Side-chain replacements in a nanobody against a TfoX C-terminal domain-containing protein

This site on a TfoX C-terminal domain-containing protein poses a mixed chemical problem. A helix presents small alanine and glycine residues among acidic and hydroxyl groups, then gives way to a loop that begins with hydrophobic residues. A binder must cover the nonpolar surface while accommodating polar groups that would otherwise interact with water.

Target sequence: MNDELLNLKNLGKTSTQWLHAVGIHSATDLRRLGSVGAYRAVRARGFRASKVLLYAIEGALLDVHWNELSPDHKAALLGELETFPVRNKS

Starting nanobody sequence: QLQLVESGGGLVQAGGSLRLSCTASGSTYFMGWFRQGPGKEREFVAYIRFLTGTTYYADSVKGRFTISRDNAKNTLYLQMNSLKSEDTAVYYCAAVYVLGGKPKPVWGKGTRVTVSS

Folding the sequences together gives this model.
Amino acid sequence: MNDELLNLKNLGKTSTQWLHAVGIHSATDLRRLGSVGAYRAVRARGFRASKVLLYAIEGALLDVHWNELSPDHKAALLGELETFPVRNKS
Amino acid sequence: QLQLVESGGGLVQAGGSLRLSCTASGSTYFMGWFRQGPGKEREFVAYIRFLTGTTYYADSVKGRFTISRDNAKNTLYLQMNSLKSEDTAVYYCAAVYVLGGKPKPVWGKGTRVTVSS
Repeated sequence: MNDELLNLKNLGKTSTQWLHAVGIHSATDLRRLGSVGAYRAVRARGFRASKVLLYAIEGALLDVHWNELSPDHKAALLGELETFPVRNKS
Repeated sequence: QLQLVESGGGLVQAGGSLRLSCTASGSTYFMGWFRQGPGKEREFVAYIRFLTGTTYYADSVKGRFTISRDNAKNTLYLQMNSLKSEDTAVYYCAAVYVLGGKPKPVWGKGTRVTVSS
């Protein structure tokens, strides 16, 4: 399998399948949407992603394991999700 | 607590340009702009993520507005070019402040932009 997303930290079979289903196929696509944008797209499609996916994507974009994100950074991501509602198609 | 102060609003003719500023009392992970036009709901305009410099724009302003930040001054800018009458709104600076592990949205008081034809 030559899936670019699987080369990133934190992303596995299920998360990459969800990202592909919403049109995200590369690290470039993922950076364009950002962690919050990608997470919203996955949830808007109806997949029941937890906030762990949000942290996983953020970590992937920063090339760190998601459990290395600080508690303040994780809280800020949740605040970003609530405050900057980049609308995704339903 | 984090405080946000906007400036730079005013009256400008269609096709013109205006630059908004927002100074934060401390650092944040991201900052952005929303606007509310007469009789309309508040809508997203643009925001920037601090760590990566990644920018996001509403479709209605893409190509015309540029968001940027001066990290040393904790100041957010919105360069608005090719202004249209539909850009008339009160523009609000927004950020998220984390206190005790809890995210808190923070809003400025707003700065008025009026675009005349």

All structures and all statements about binding here come from computation rather than experiment. Residues are numbered sequentially along each chain, without an antibody scheme.

In the starting complex, the binder's first and third complementarity-determining regions (CDR1 and CDR3) lie against the target helix between Asp72 and Thr83. Aromatic binder residues gather around target Phe84, and binder Arg49 forms salt bridges with target Glu58 and Glu80.

Trial 1. M31Y, at the end of CDR1, is expected to reduce affinity. Binder Met31 only grazes target Phe84, and the tyrosine variant cannot be placed reliably on the target. This position usually faces the nanobody core, so a bulky ring may disturb the support for the loop. Methionine stays.

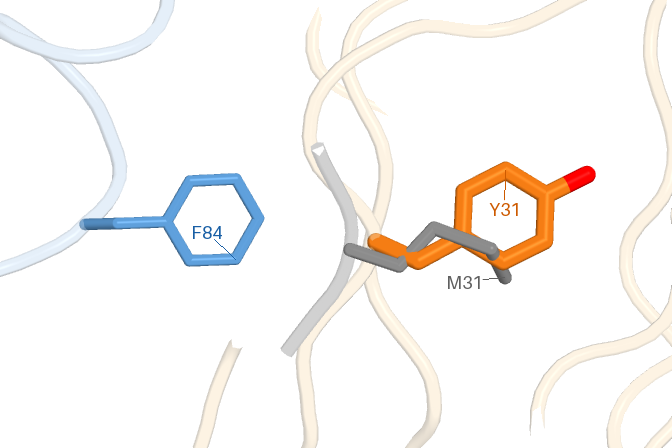
M31Y near target Phe84, with the old side chain in gray, the new one in orange and the target in blue. Here and below, any dashes link polar atoms that lie close in one sampled model; the text goes by what most predictions agree on, which may be fewer bonds.

Trial 2. With V98K in CDR3, predicted affinity falls. Binder Val98 rests against target Asp72, Ala75 and Ala76, whereas the lysine variant has no trustworthy binding geometry. Despite the nearby aspartate, a long, charged side chain probably fits poorly against the alanines, and valine is retained.

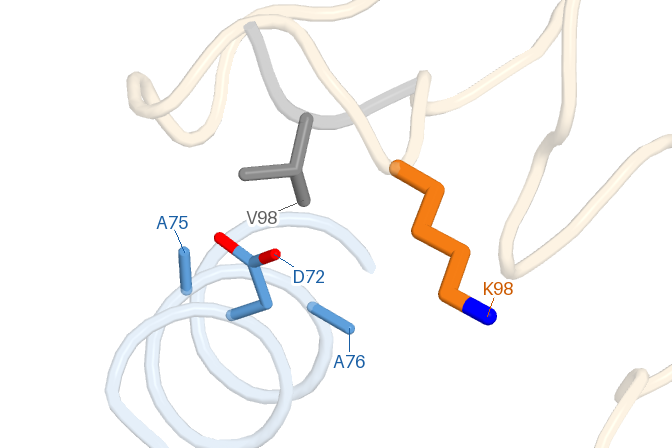
V98K beside target Asp72, Ala75 and Ala76.

Trial 3. G101R, also in CDR3, leaves computed binding about the same. Glycine lies at the fringe of target Asp72 and Ala75, while arginine reaches Pro71 without forming a salt bridge. Added contacts from binder Phe44 to target Pro85 and binder Leu51 to target Leu62 bring no evident benefit, and the replacement is dropped.

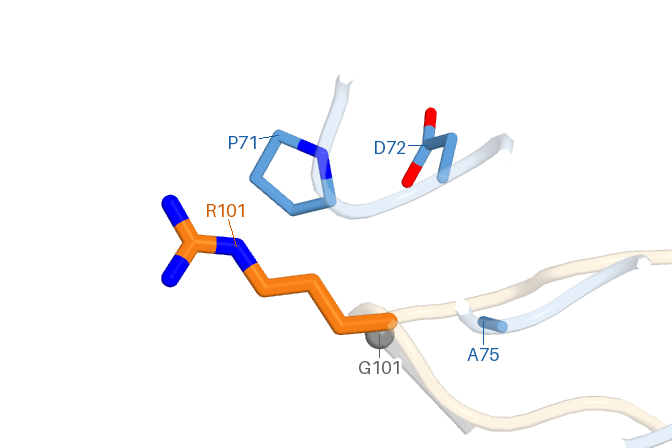
G101R with target Pro71, Asp72 and Ala75.

Trial 4. The CDR1 replacement F30R has little effect on predicted affinity. Arginine keeps the ring's contacts with target Ala76 and Glu80 and adds a salt bridge to the latter, but gives up Phe84. Binder Tyr29 also loses target His73 and Ala76, while binder Phe44 gains Pro85 and a backbone hydrogen bond to Asn88 in the target loop. Gains and losses plausibly cancel, and arginine is not adopted.

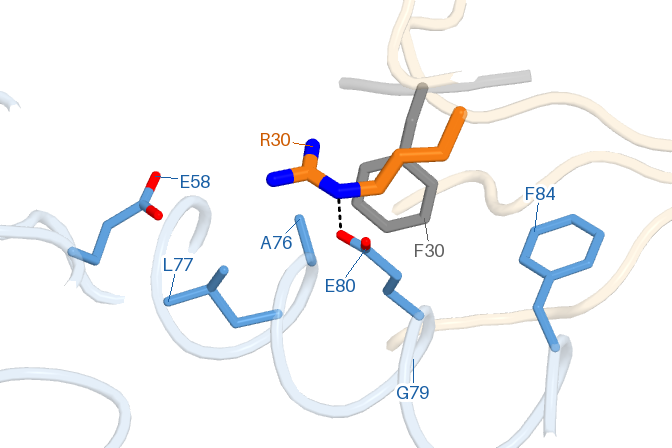
F30R among target residues including Ala76, Glu80 and Phe84.

Trial 5. After Y47F, at the edge of CDR2, computed binding is essentially unchanged. The ring still lies against target Glu80 and Phe84, although the hydrogen bond to Glu80 disappears with the hydroxyl. That bond may be worth little, or its loss may be offset by the binder Phe44 and Leu51 contacts that appear here as in trial 3. The starting sequence remains the best design so far.

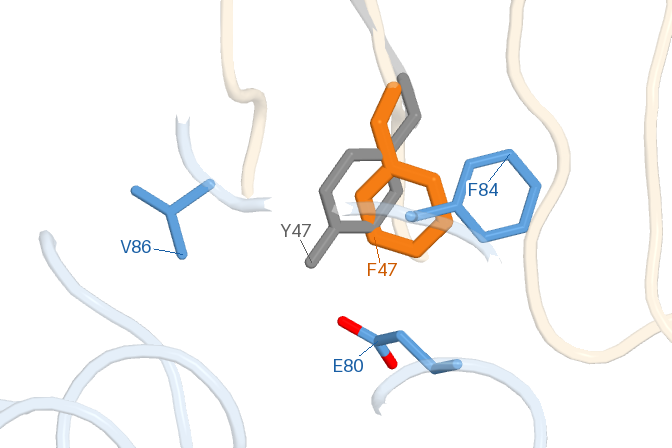
Y47F with target Glu80, Phe84 and Val86.

Trial 6. P105T, late in CDR3, is predicted to stabilize the complex. Proline scarcely reaches target Thr83, whereas threonine sits against it and forms a hydrogen bond. Binder Phe44 also gains target Pro85, but that contact has already appeared in neutral variants, so the pairing of the threonines is the likelier cause. P105T is carried forward.

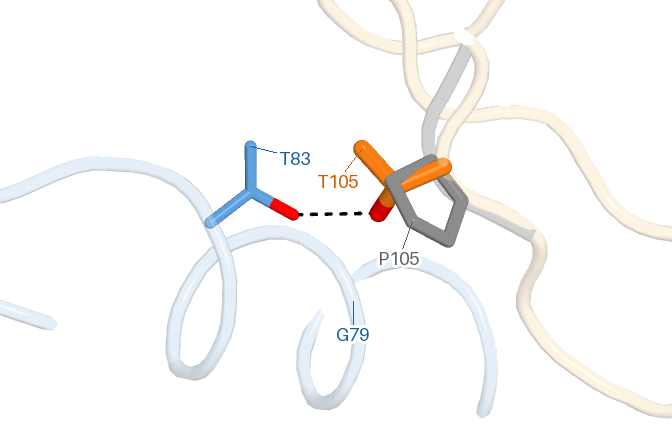
P105T beside target Gly79 and Thr83.

Trial 7. R49Y and T55I are made together in the CDR2 region, and computed binding goes down. Binder Arg49 has salt bridges to target Glu58 and Glu80 and a hydrogen bond to Ser35. Tyrosine instead hydrogen-bonds to target Glu58 and His73 and touches Leu77, while binder position 55 has no persistent contact in either form. Losing the positive charge probably outweighs the contacts gained here and elsewhere, although the replacements are not tested separately. Neither is kept.

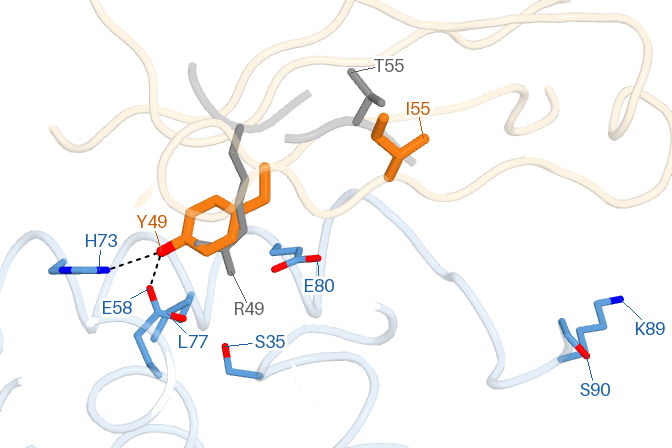
R49Y and T55I, with target residues including Ser35, Glu58, His73 and Glu80.

Trial 8. V98Y is expected to reduce affinity greatly. Valine fits against target Asp72, Ala75 and Ala76, but no dependable arrangement of the complex emerges with tyrosine. Taken with the lysine result, this suggests that there is too little room against the helix for a large side chain. Binder Val98 stays.

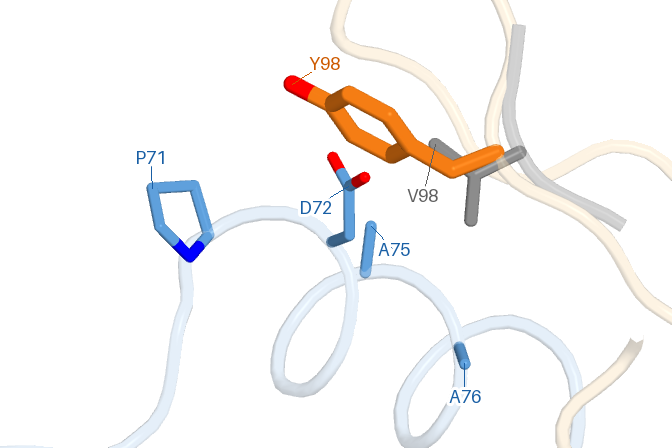
V98Y near target Pro71, Asp72, Ala75 and Ala76.

Trial 9. Combining Y29Q in CDR1 with P103F in CDR3 leaves predicted affinity about level. Glutamine keeps target Ala76 but loses Asp72, which now hydrogen-bonds to the backbone of binder Gly101. Phenylalanine retains proline's contact with target Gly79 and trades Ala75 for Leu78 and Glu82. The replacements may each be neutral or may offset one another, and the pair is set aside.

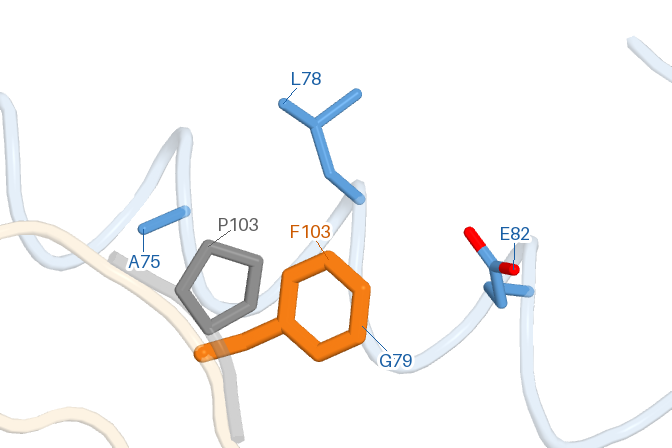
P103F with target Ala75, Leu78, Gly79 and Glu82.

Trial 10. With P103V, predicted affinity falls sharply. Proline covers target Ala75 and Gly79, whereas valine reaches only Ala75, and binder Val98 loses its own contact with that alanine. New contacts from binder Phe44, Arg49 and Tyr56 do not compensate. Because the phenylalanine variant is tolerated and still covers Gly79, lost coverage of the helix seems a better explanation than lost proline rigidity alone. Proline is retained.

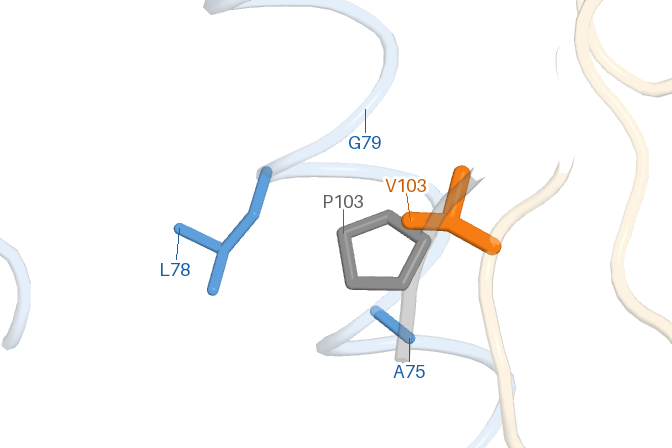
P103V beside target Ala75, Leu78 and Gly79.

Trial 11. Y47L is predicted to destabilize the complex. Leucine still meets target Glu80 and Phe84 but cannot hydrogen-bond to the glutamate, and binder Val96 loses contact with target Thr83. Phenylalanine lacks the same bond at no apparent cost, which points to the flat aromatic ring as the useful feature. Tyrosine stays.

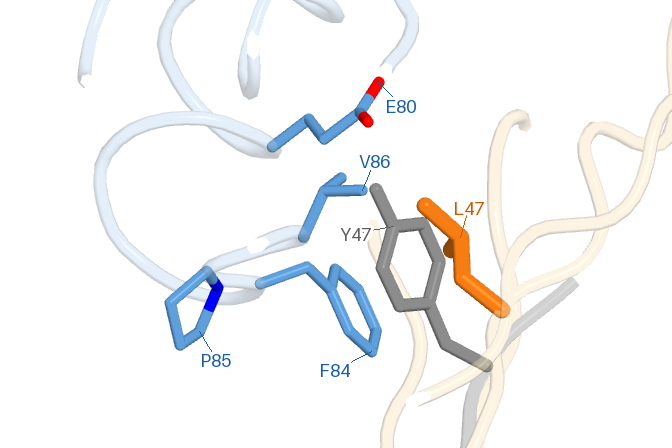
Y47L with target Glu80, Phe84, Pro85 and Val86.

Trial 12. F30Y is expected to enhance affinity. The ring keeps its place against target Ala76, Glu80 and Phe84, and the added hydroxyl donates a hydrogen bond to Glu80. Unlike arginine, tyrosine engages the carboxylate without giving up Phe84, which may explain the difference. F30Y joins P105T in the best design so far.

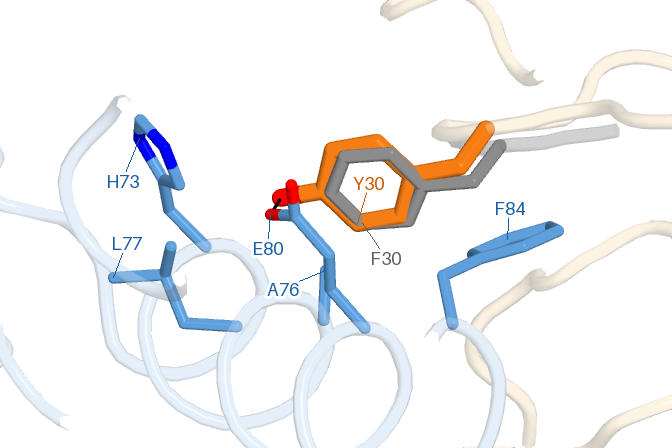
F30Y among target residues including Ala76, Glu80 and Phe84.

Trial 13. When F50V and L51D are introduced together in CDR2, computed binding goes up. Neither position has a lasting target contact before or after. Elsewhere, binder Arg49 loses its salt bridge to target Glu80, and binder Tyr56 loosens from target Gly34. These contacts do not explain the gain, and neither replacement can be credited alone. Both are carried forward.

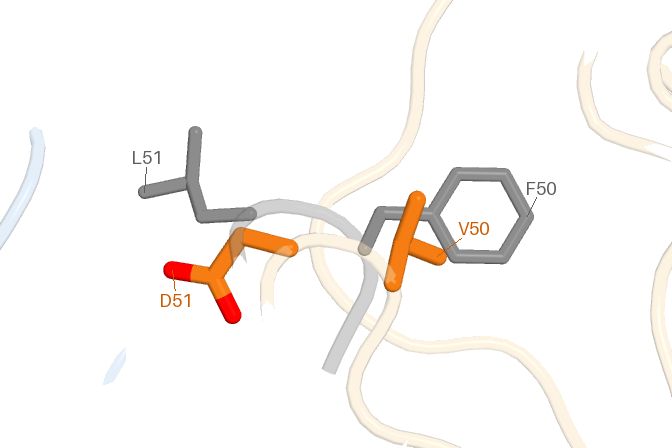
F50V and L51D, with no target residue near enough to be drawn.

Trial 14. Y47T and Y56L, on either side of CDR2, are predicted to destabilize the complex severely. Threonine keeps target Phe84 but loses both the packing and the hydrogen bond at Glu80. Binder Tyr56 only skims target Arg32, Leu33, Gly34 and Glu80, and its replacement meets Val86 instead. The result fits a need for a ring at binder position 47, though either change may contribute. Both tyrosines are retained.

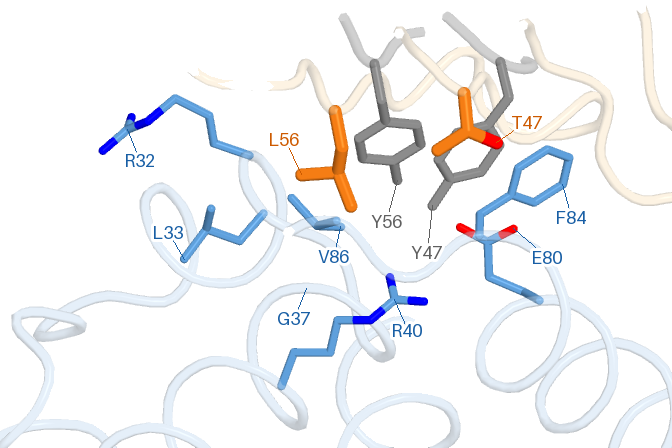
Y47T and Y56L, with target residues including Arg32, Leu33, Glu80, Phe84 and Val86.

Trial 15. Y30F restores the original ring, and predicted affinity hardly moves. The hydrogen bond to target Glu80 is lost, while packing against Ala76, Glu80 and Phe84 persists. This tempers trial 12, since the hydroxyl's benefit may be modest or may depend on the CDR2 sequence, which has changed in between. The best design so far keeps Tyr30.

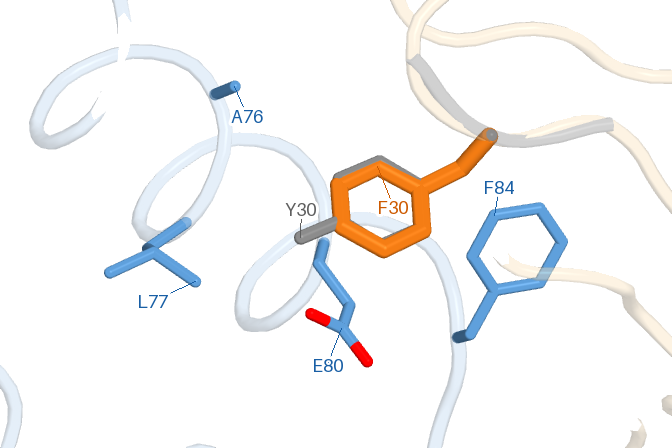
Y30F with target Ala76, Leu77, Glu80 and Phe84.

Trial 16. Pairing Y29V with Y56L is expected to reduce affinity. Valine preserves the contact with target Ala76, but leucine keeps only a glancing approach to Arg32. A new backbone hydrogen bond from binder Phe44 to target Asn88 does not rescue the variant. The lightly engaged tyrosines may matter more than their contacts suggest, but the loss cannot be assigned to either, and neither replacement is adopted.

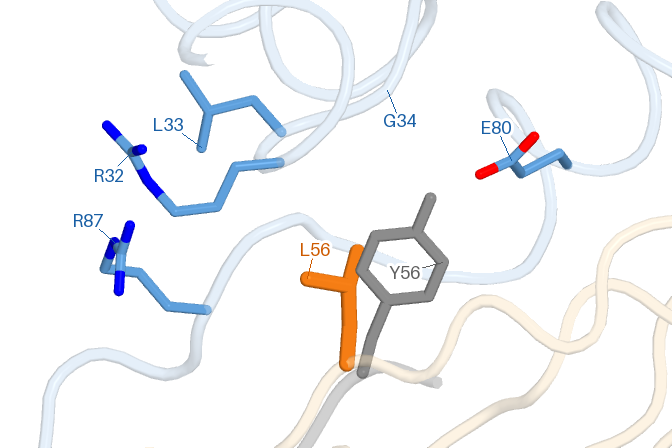
Y56L near target Arg32, Leu33, Gly34, Glu80 and Arg87.

The best design overall is that of trial 13, carrying F30Y, F50V, L51D and P105T. Its predicted binding is far stronger than that of the starting nanobody, and its interface is modelled with confidence.

Final sequence: QLQLVESGGGLVQAGGSLRLSCTASGSTYYMGWFRQGPGKEREFVAYIRVDTGTTYYADSVKGRFTISRDNAKNTLYLQMNSLKSEDTAVYYCAAVYVLGGKPKTVWGKGTRVTVSS

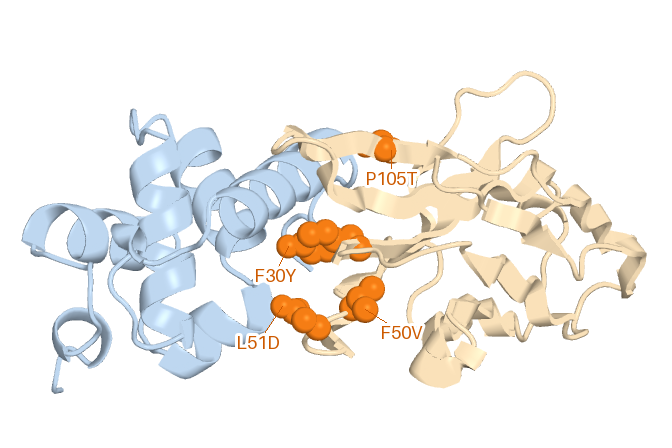
The final complex, with the target in pale blue, the binder in pale orange and side chains that differ from the start as orange spheres.

The predictions favor a binder that fits closely along the target helix. In CDR3, this means a compact Val98 against target Ala75 and Ala76, a residue such as Pro103 that covers target Gly79, and Thr105 to hydrogen-bond with target Thr83, supported by binder Val96. Aromatic rings at binder positions 30 and 47 suit target Glu80 and Phe84, with their hydroxyls less consistently useful, while binder Phe34 and Phe44 cover target Phe84 and Pro85.

On the less direct evidence of paired replacements, the predictions also favor a positive Arg49 facing target Glu58, Val50 together with Asp51, and retention of Tyr56. They disfavor long or bulky side chains at binder position 98, tyrosine at 31, valine at 103 and loss of the ring at 47.